Interviewer: The target is an HNH endonuclease signature motif containing protein from an unclassified Halobacillus, possibly just one domain: MGYPVCNGRDLFEKGRYLSMPGKSFKACAYLHCPVLTKDTYCDKHSKEVHKEYKKNRNDKREQKFYSSKAWINLRNVKRQMNPLCEICMTKDKLTPVDIVHHIVEVKEDWSLRLTLSNLQSVCVSCHQSIHRTKQ

The starting binder is a nanobody, numbered sequentially rather than by an antibody scheme: QVQLVESGGGLVQAGGSLRLSCAASGSDKKPPFGGWYRQAPGKQRDFLAVISKSERGYYADSVKGRFTISRDNAKNTAYLQMNSLKVEDTAVYYCAADEDERFGNFYWGQGTQVTVSS

Folding the sequences together gives this model.
Amino acid sequence: MGYPVCNGRDLFEKGRYLSMPGKSFKACAYLHCPVLTKDTYCDKHSKEVHKEYKKNRNDKREQKFYSSKAWINLRNVKRQMNPLCEICMTKDKLTPVDIVHHIVEVKEDWSLRLTLSNLQSVCVSCHQSIHRTKQ
Amino acid sequence: QVQLVESGGGLVQAGGSLRLSCAASGSDKKPPFGGWYRQAPGKQRDFLAVISKSERGYYADSVKGRFTISRDNAKNTAYLQMNSLKVEDTAVYYCAADEDERFGNFYWGQGTQVTVSS
Repeated sequence: MGYPVCNGRDLFEKGRYLSMPGKSFKACAYLHCPVLTKDTYCDKHSKEVHKEYKKNRNDKREQKFYSSKAWINLRNVKRQMNPLCEICMTKDKLTPVDIVHHIVEVKEDWSLRLTLSNLQSVCVSCHQSIHRTKQ
Repeated sequence: QVQLVESGGGLVQAGGSLRLSCAASGSDKKPPFGGWYRQAPGKQRDFLAVISKSERGYYADSVKGRFTISRDNAKNTAYLQMNSLKVEDTAVYYCAADEDERFGNFYWGQGTQVTVSS
């Protein structure tokens, strides 16, 4: 028994085939990550890559949506029905609409993207204030 | 709970005038928001005028200078004075009230027909 101790000596004695061709540990495929894993990415970077993929798909879908005929037509209907900033009106100010804003953002609920009651006519100042409070 | 009833429509010759009324009733007795709209056959409903809480009016370009919106809060009634009427003004006229004081969440009356003949 002078052969190496590479676990080969235990391979047949106990009928252990647990080490049949299995994945070895290697560095996570994420750039500069030293973590060893049996998968392509470590757990952290597997979640990160998944998040980035979903974000990029949602950004593309949203960009296509805002240039779509359906959106442009609905936005124009909303501006025609509500030509004043709805927020300024609550403060007794008559300010023309600049932006049609989604109350529930399209990335939060895609199904409400073309729902008229989910649209709000706002001026630039109020639109900026909405985004500032969301931080 | 607010009910809106438009009145004052009818047949008028071009160049004539009409005054529309929108009476609001209900348990809350909120002042009407005081927006006016119209819809011609085969067209979508168009904005005409809205009045602020301090009774300042805002008008669509197509009616500015010819139409005047006003409100009588004691009577819960909004008005639309229409002068220099044109055949193109022929439509059903609707008043609107904002249920939650949000400009975009309206309920409507039945409408009143205005017909302008040449």

Where does it sit?

Designer: All structures and binding outcomes here are computed, not measured. The nanobody covers a patch of helices and loops. Its framework meets the target's Q80, M81 and P83, CDR2 reaches L84, M89, D92 and L94, and CDR3 lies against E86. Each variant is built on the running best and compared with it.

Interviewer: True or false: G57L in CDR2 weakens predicted binding.

Designer: True, and greatly. The glycine only grazes the target's L94, and with leucine no reliable pose emerges. The loop may need glycine's unusual backbone freedom.

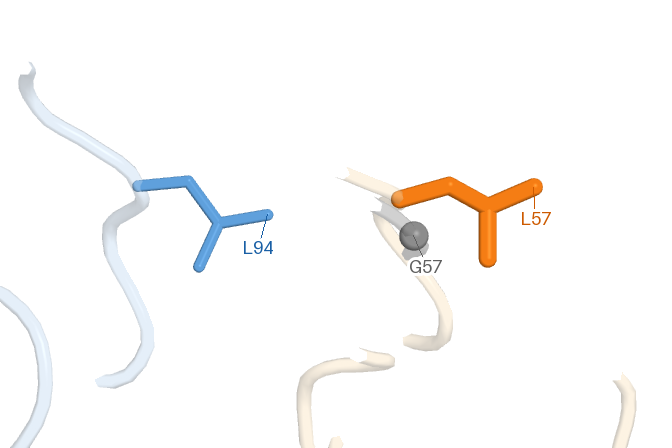
G57L near the target's L94, with the old side chain gray, the new one orange and target residues blue. The close-ups each come from a single predicted structure, whose polar contacts are dashed; the discussion ignores those that don't recur across predictions.

Interviewer: Is the neighboring Y58K variant predicted to strengthen or weaken binding?

Designer: To weaken it sharply. The tyrosine rests against the target's L84, while the variant has no dependable pose. A flexible, charged lysine is probably a poor replacement for a ring covering that hydrophobic residue.

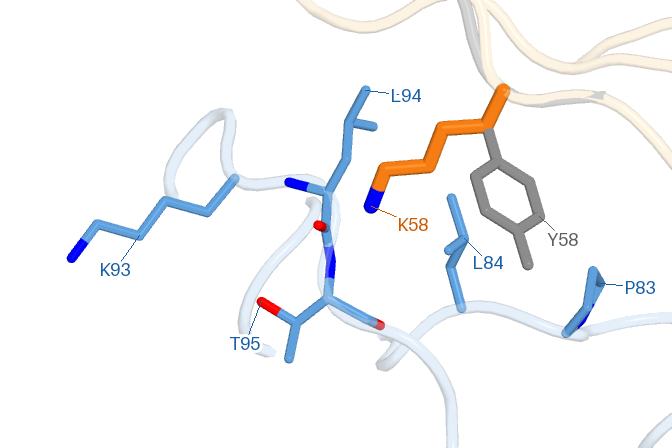
Y58K overlaid on the earlier pose, with the target's P83, L84, K93, L94 and T95.

Interviewer: If you tried G57F, what would you anticipate?

Designer: A predicted decline. Phenylalanine still only brushes the target's L94. The binder's Q44 trades its hydrogen bond to Q80 for packing against V77, and its V50 loses M89. The ring does less harm than leucine, so size alone is no explanation, but both results suggest a preference for glycine.

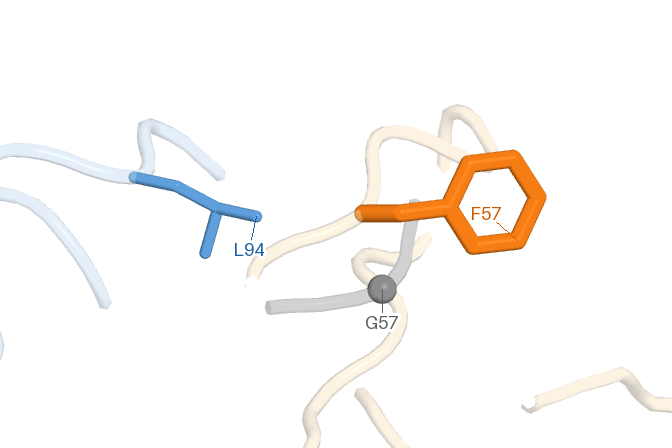
G57F beside the target's L94.

Interviewer: Can K53N, also in CDR2, be regarded as beneficial?

Designer: No, it is predicted to be very detrimental, leaving no convincing pose. K53 hydrogen-bonds to the target's D92 through its backbone, which asparagine could also do, so that contact doesn't explain the loss.

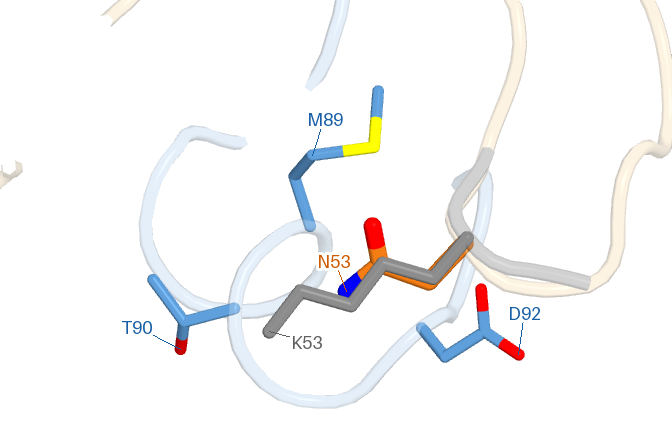
K53N overlaid on the earlier pose, with the target's M89, T90 and D92.

Interviewer: True or false: R102V in CDR3 lowers predicted affinity.

Designer: True, by a wide margin. Arginine merely skims the target's I103 and S117, yet the valine variant finds no reliable placement. Such light contacts leave the result unexplained.

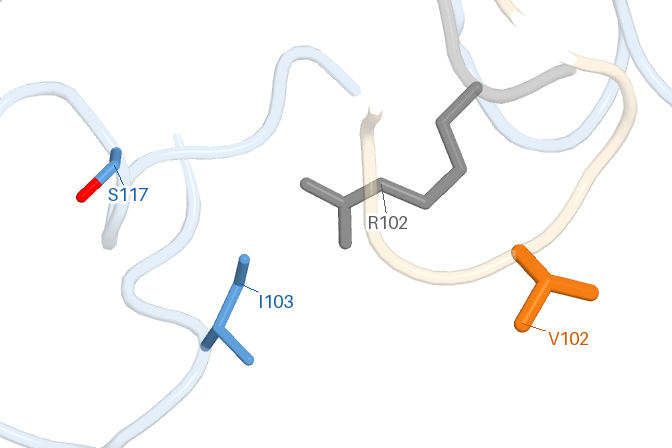
R102V overlaid on the earlier pose, with the target's I103 and S117.

Interviewer: Does V50L in CDR2 strengthen or weaken modelled binding?

Designer: It weakens it severely. Valine sits against the target's M89, and leucine yields no trustworthy pose. Both are hydrophobic, so the longer, differently branched side chain may simply not fit.

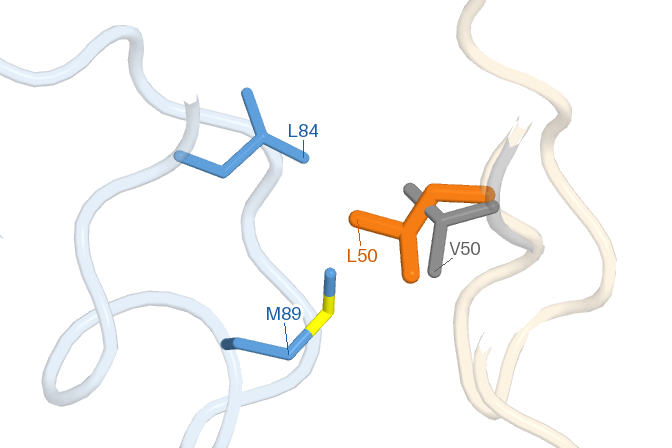
V50L overlaid on the earlier pose, with the target's L84 and M89.

Interviewer: What would you anticipate from F103P in CDR3?

Designer: A predicted improvement, and it becomes the running best. Phenylalanine lies against the target's E86, whereas proline hardly reaches it, and the binder's V50 loses M89. Those contacts don't account for a gain. Proline restricts the backbone, so it may hold CDR3 in a useful shape.

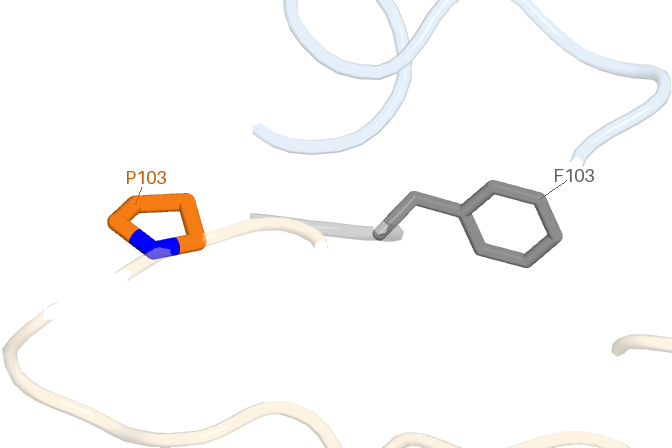
F103P, with the old binder overlaid on the new pose and no target residue close enough to draw.

Interviewer: With that proline carried forward, is F33Y in CDR1 beneficial?

Designer: No, it is inconsequential in the predictions, so F33 stays. Either ring nestles against the target's M89, and the added hydroxyl apparently contributes little.

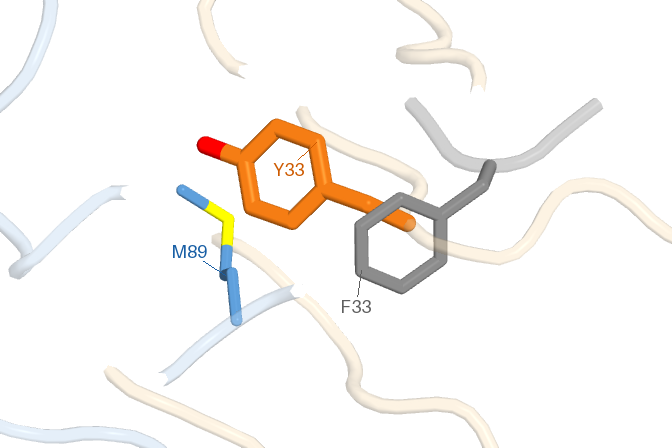
F33Y beside the target's M89.

Interviewer: True or false: F33V makes the nanobody a weaker predicted binder.

Designer: True, much weaker, with no credible pose. Since tyrosine is tolerated, the position seems to need a large ring, either to reach the target's M89 or to support the binder's own loops.

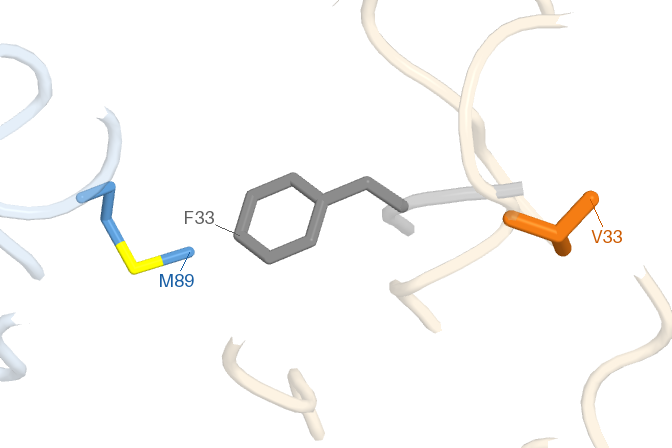
F33V overlaid on the earlier pose, with the target's M89.

Interviewer: Is the CDR3 variant D100L predicted to strengthen or weaken binding?

Designer: To strengthen it, so it joins F103P in the running best. Aspartate has no stable target contact, while leucine packs against E86 and M89. It probably helps by covering nonpolar surface and removing a negative charge near that glutamate.

Elsewhere, the binder's F47 backbone gains a hydrogen bond to Q80, and its D98 gains one to N82, despite sitting near the like-charged E86. The binder's W108 loses contact with M81.

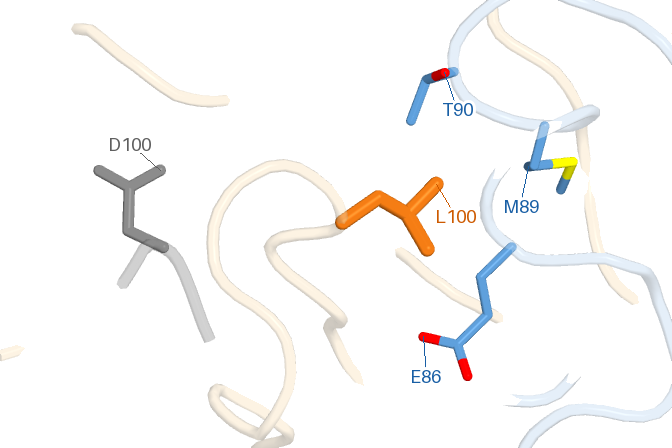
D100L, with the old binder overlaid on the new pose, near the target's E86, M89 and T90.

Interviewer: If you then tried D98E in the same loop, what would you expect?

Designer: A decline in predicted binding. Glutamate stays near the target's negative E86 but loses the hydrogen bond to N82. The binder's F47 also loses its bond to Q80, and its L100 leaves E86 and M89. The extra carbon seems to keep the repulsion while spoiling the fit.

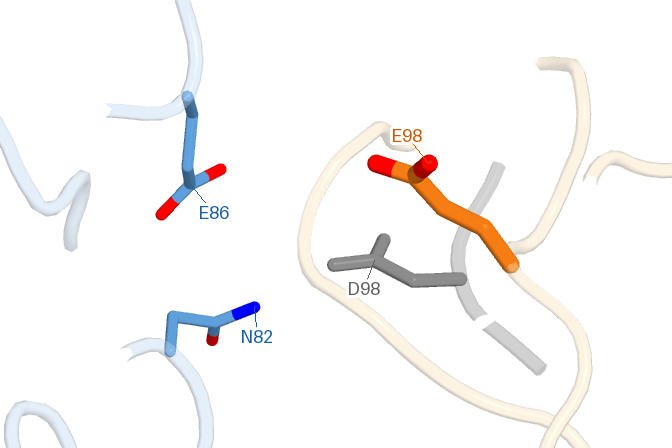
D98E with the target's N82 and E86.

Interviewer: Can S52D in CDR2 be regarded as beneficial?

Designer: No, it is predicted to be highly detrimental. Serine hydrogen-bonds to the target's D92 and packs against L94. With aspartate, the nanobody adopts a different pose, where this residue bonds to and rests against the target's N73. Repulsion from D92 is the likely cause.

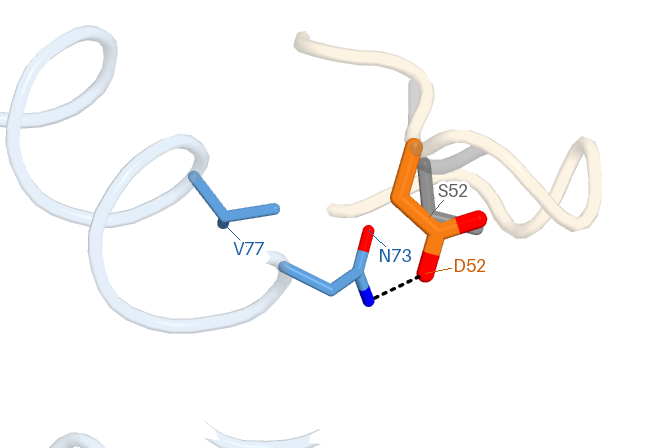
S52D, with the old binder overlaid on the new pose, near the target's N73 and V77.

Interviewer: True or false: F106I in CDR3 weakens computed binding.

Designer: True, drastically. Phenylalanine leans on the target's M81, but isoleucine makes no lasting contact and the pose shifts. The binder's F47 and D98 lose their hydrogen bonds to Q80 and N82, and its L100 loses E86. Being hydrophobic is apparently not enough here.

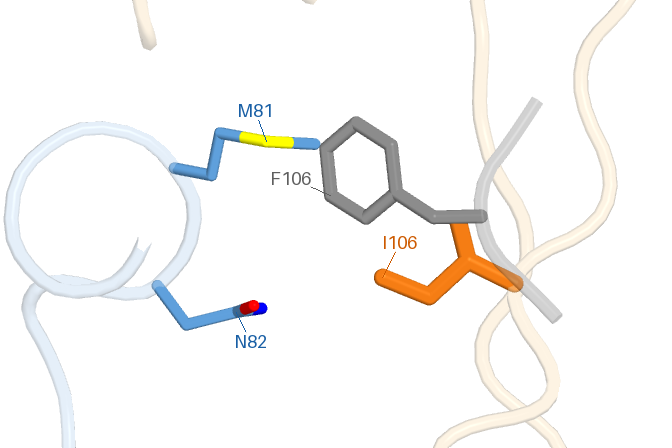
F106I with the target's M81 and N82.

Interviewer: Now that L100 is present, does F33Y strengthen or weaken binding?

Designer: Neither; predicted binding stays about the same, and the edit is not kept. F33 no longer touches the target consistently, while tyrosine does reach M89. An added contact need not improve a design.

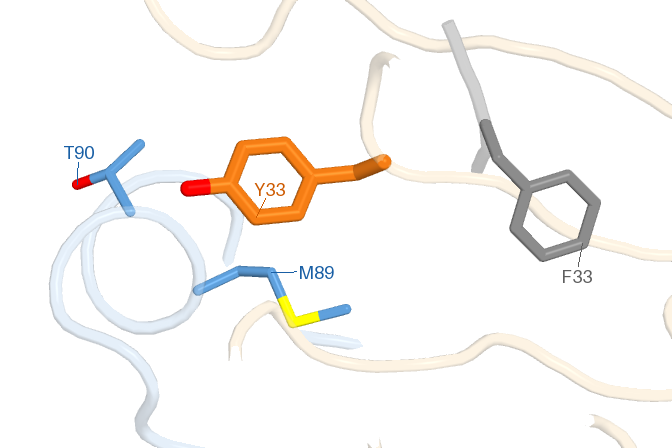
F33Y, with the old binder overlaid on the new pose, near the target's M89 and T90.

Interviewer: What would you anticipate from P103T?

Designer: A predicted decline. In the running best, the binder's P103 rests on the target's I103, whereas threonine lies against E86. The hydrogen bonds to the target's Q80 and N82 disappear, as does the contact between the binder's L100 and M89. Like phenylalanine, threonine lacks proline's backbone constraint, which again suggests that loop shape matters.

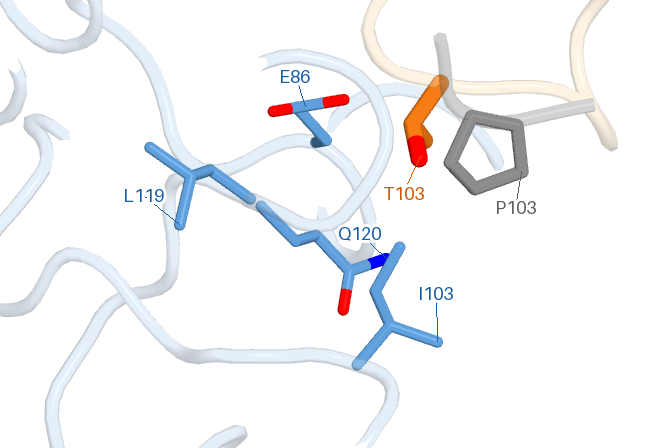
P103T with the target's E86, I103, L119 and Q120.

Interviewer: Can F106W be regarded as beneficial?

Designer: No, predicted binding suffers greatly. Tryptophan packs against the target's N82 instead of M81. The binder's W108 regains M81, but its F47 and D98 lose their bonds to Q80 and N82. Together with the isoleucine result, this suggests a space suited to phenylalanine's particular size and shape.

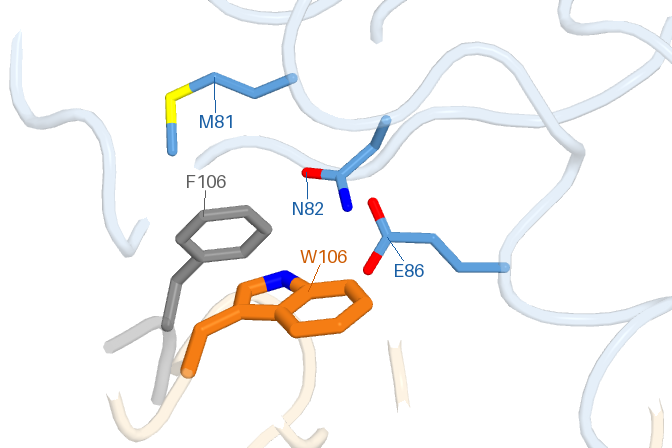
F106W with the target's M81, N82 and E86.

Interviewer: Which design comes out best overall?

Designer: The one carrying F103P and D100L. It is predicted to bind far better than the start, though confidence in its interface is only moderate. Its sequence is: QVQLVESGGGLVQAGGSLRLSCAASGSDKKPPFGGWYRQAPGKQRDFLAVISKSERGYYADSVKGRFTISRDNAKNTAYLQMNSLKVEDTAVYYCAADELERPGNFYWGQGTQVTVSS

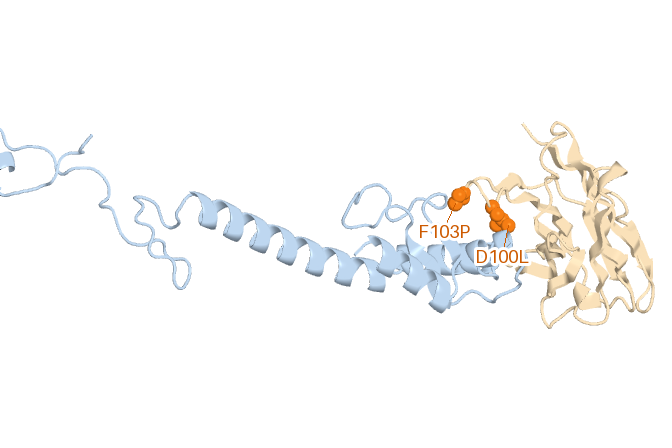
The final complex, with the target pale blue, the binder pale orange and the side chains changed by F103P and D100L as orange spheres.

Interviewer: So what does this target want from a binder?

Designer: The predictions favor a hydrogen-bond network around the target's D92, supplied by a small, neutral S52, the K53 backbone, S54 and a positive R56 that also forms a salt bridge. They favor aromatic cover for the nearby hydrophobic residues, with the binder's Y37 and F106 on M81, F47 on P83 and Y58 on L84.

In CDR3, they favor leucine at 100 against the target's E86 and M89, a rigid proline at 103, and a short aspartate at 98 bonding to N82. That bond and the one from the F47 backbone to Q80 often vanish together in poorer variants.

They argue against a negative charge facing D92, lysine at 58, longer side chains at 50 or 98, and isoleucine or tryptophan at 106. They also favor keeping a ring at 33, along with K53, G57 and R102, even though these side chains make little target contact.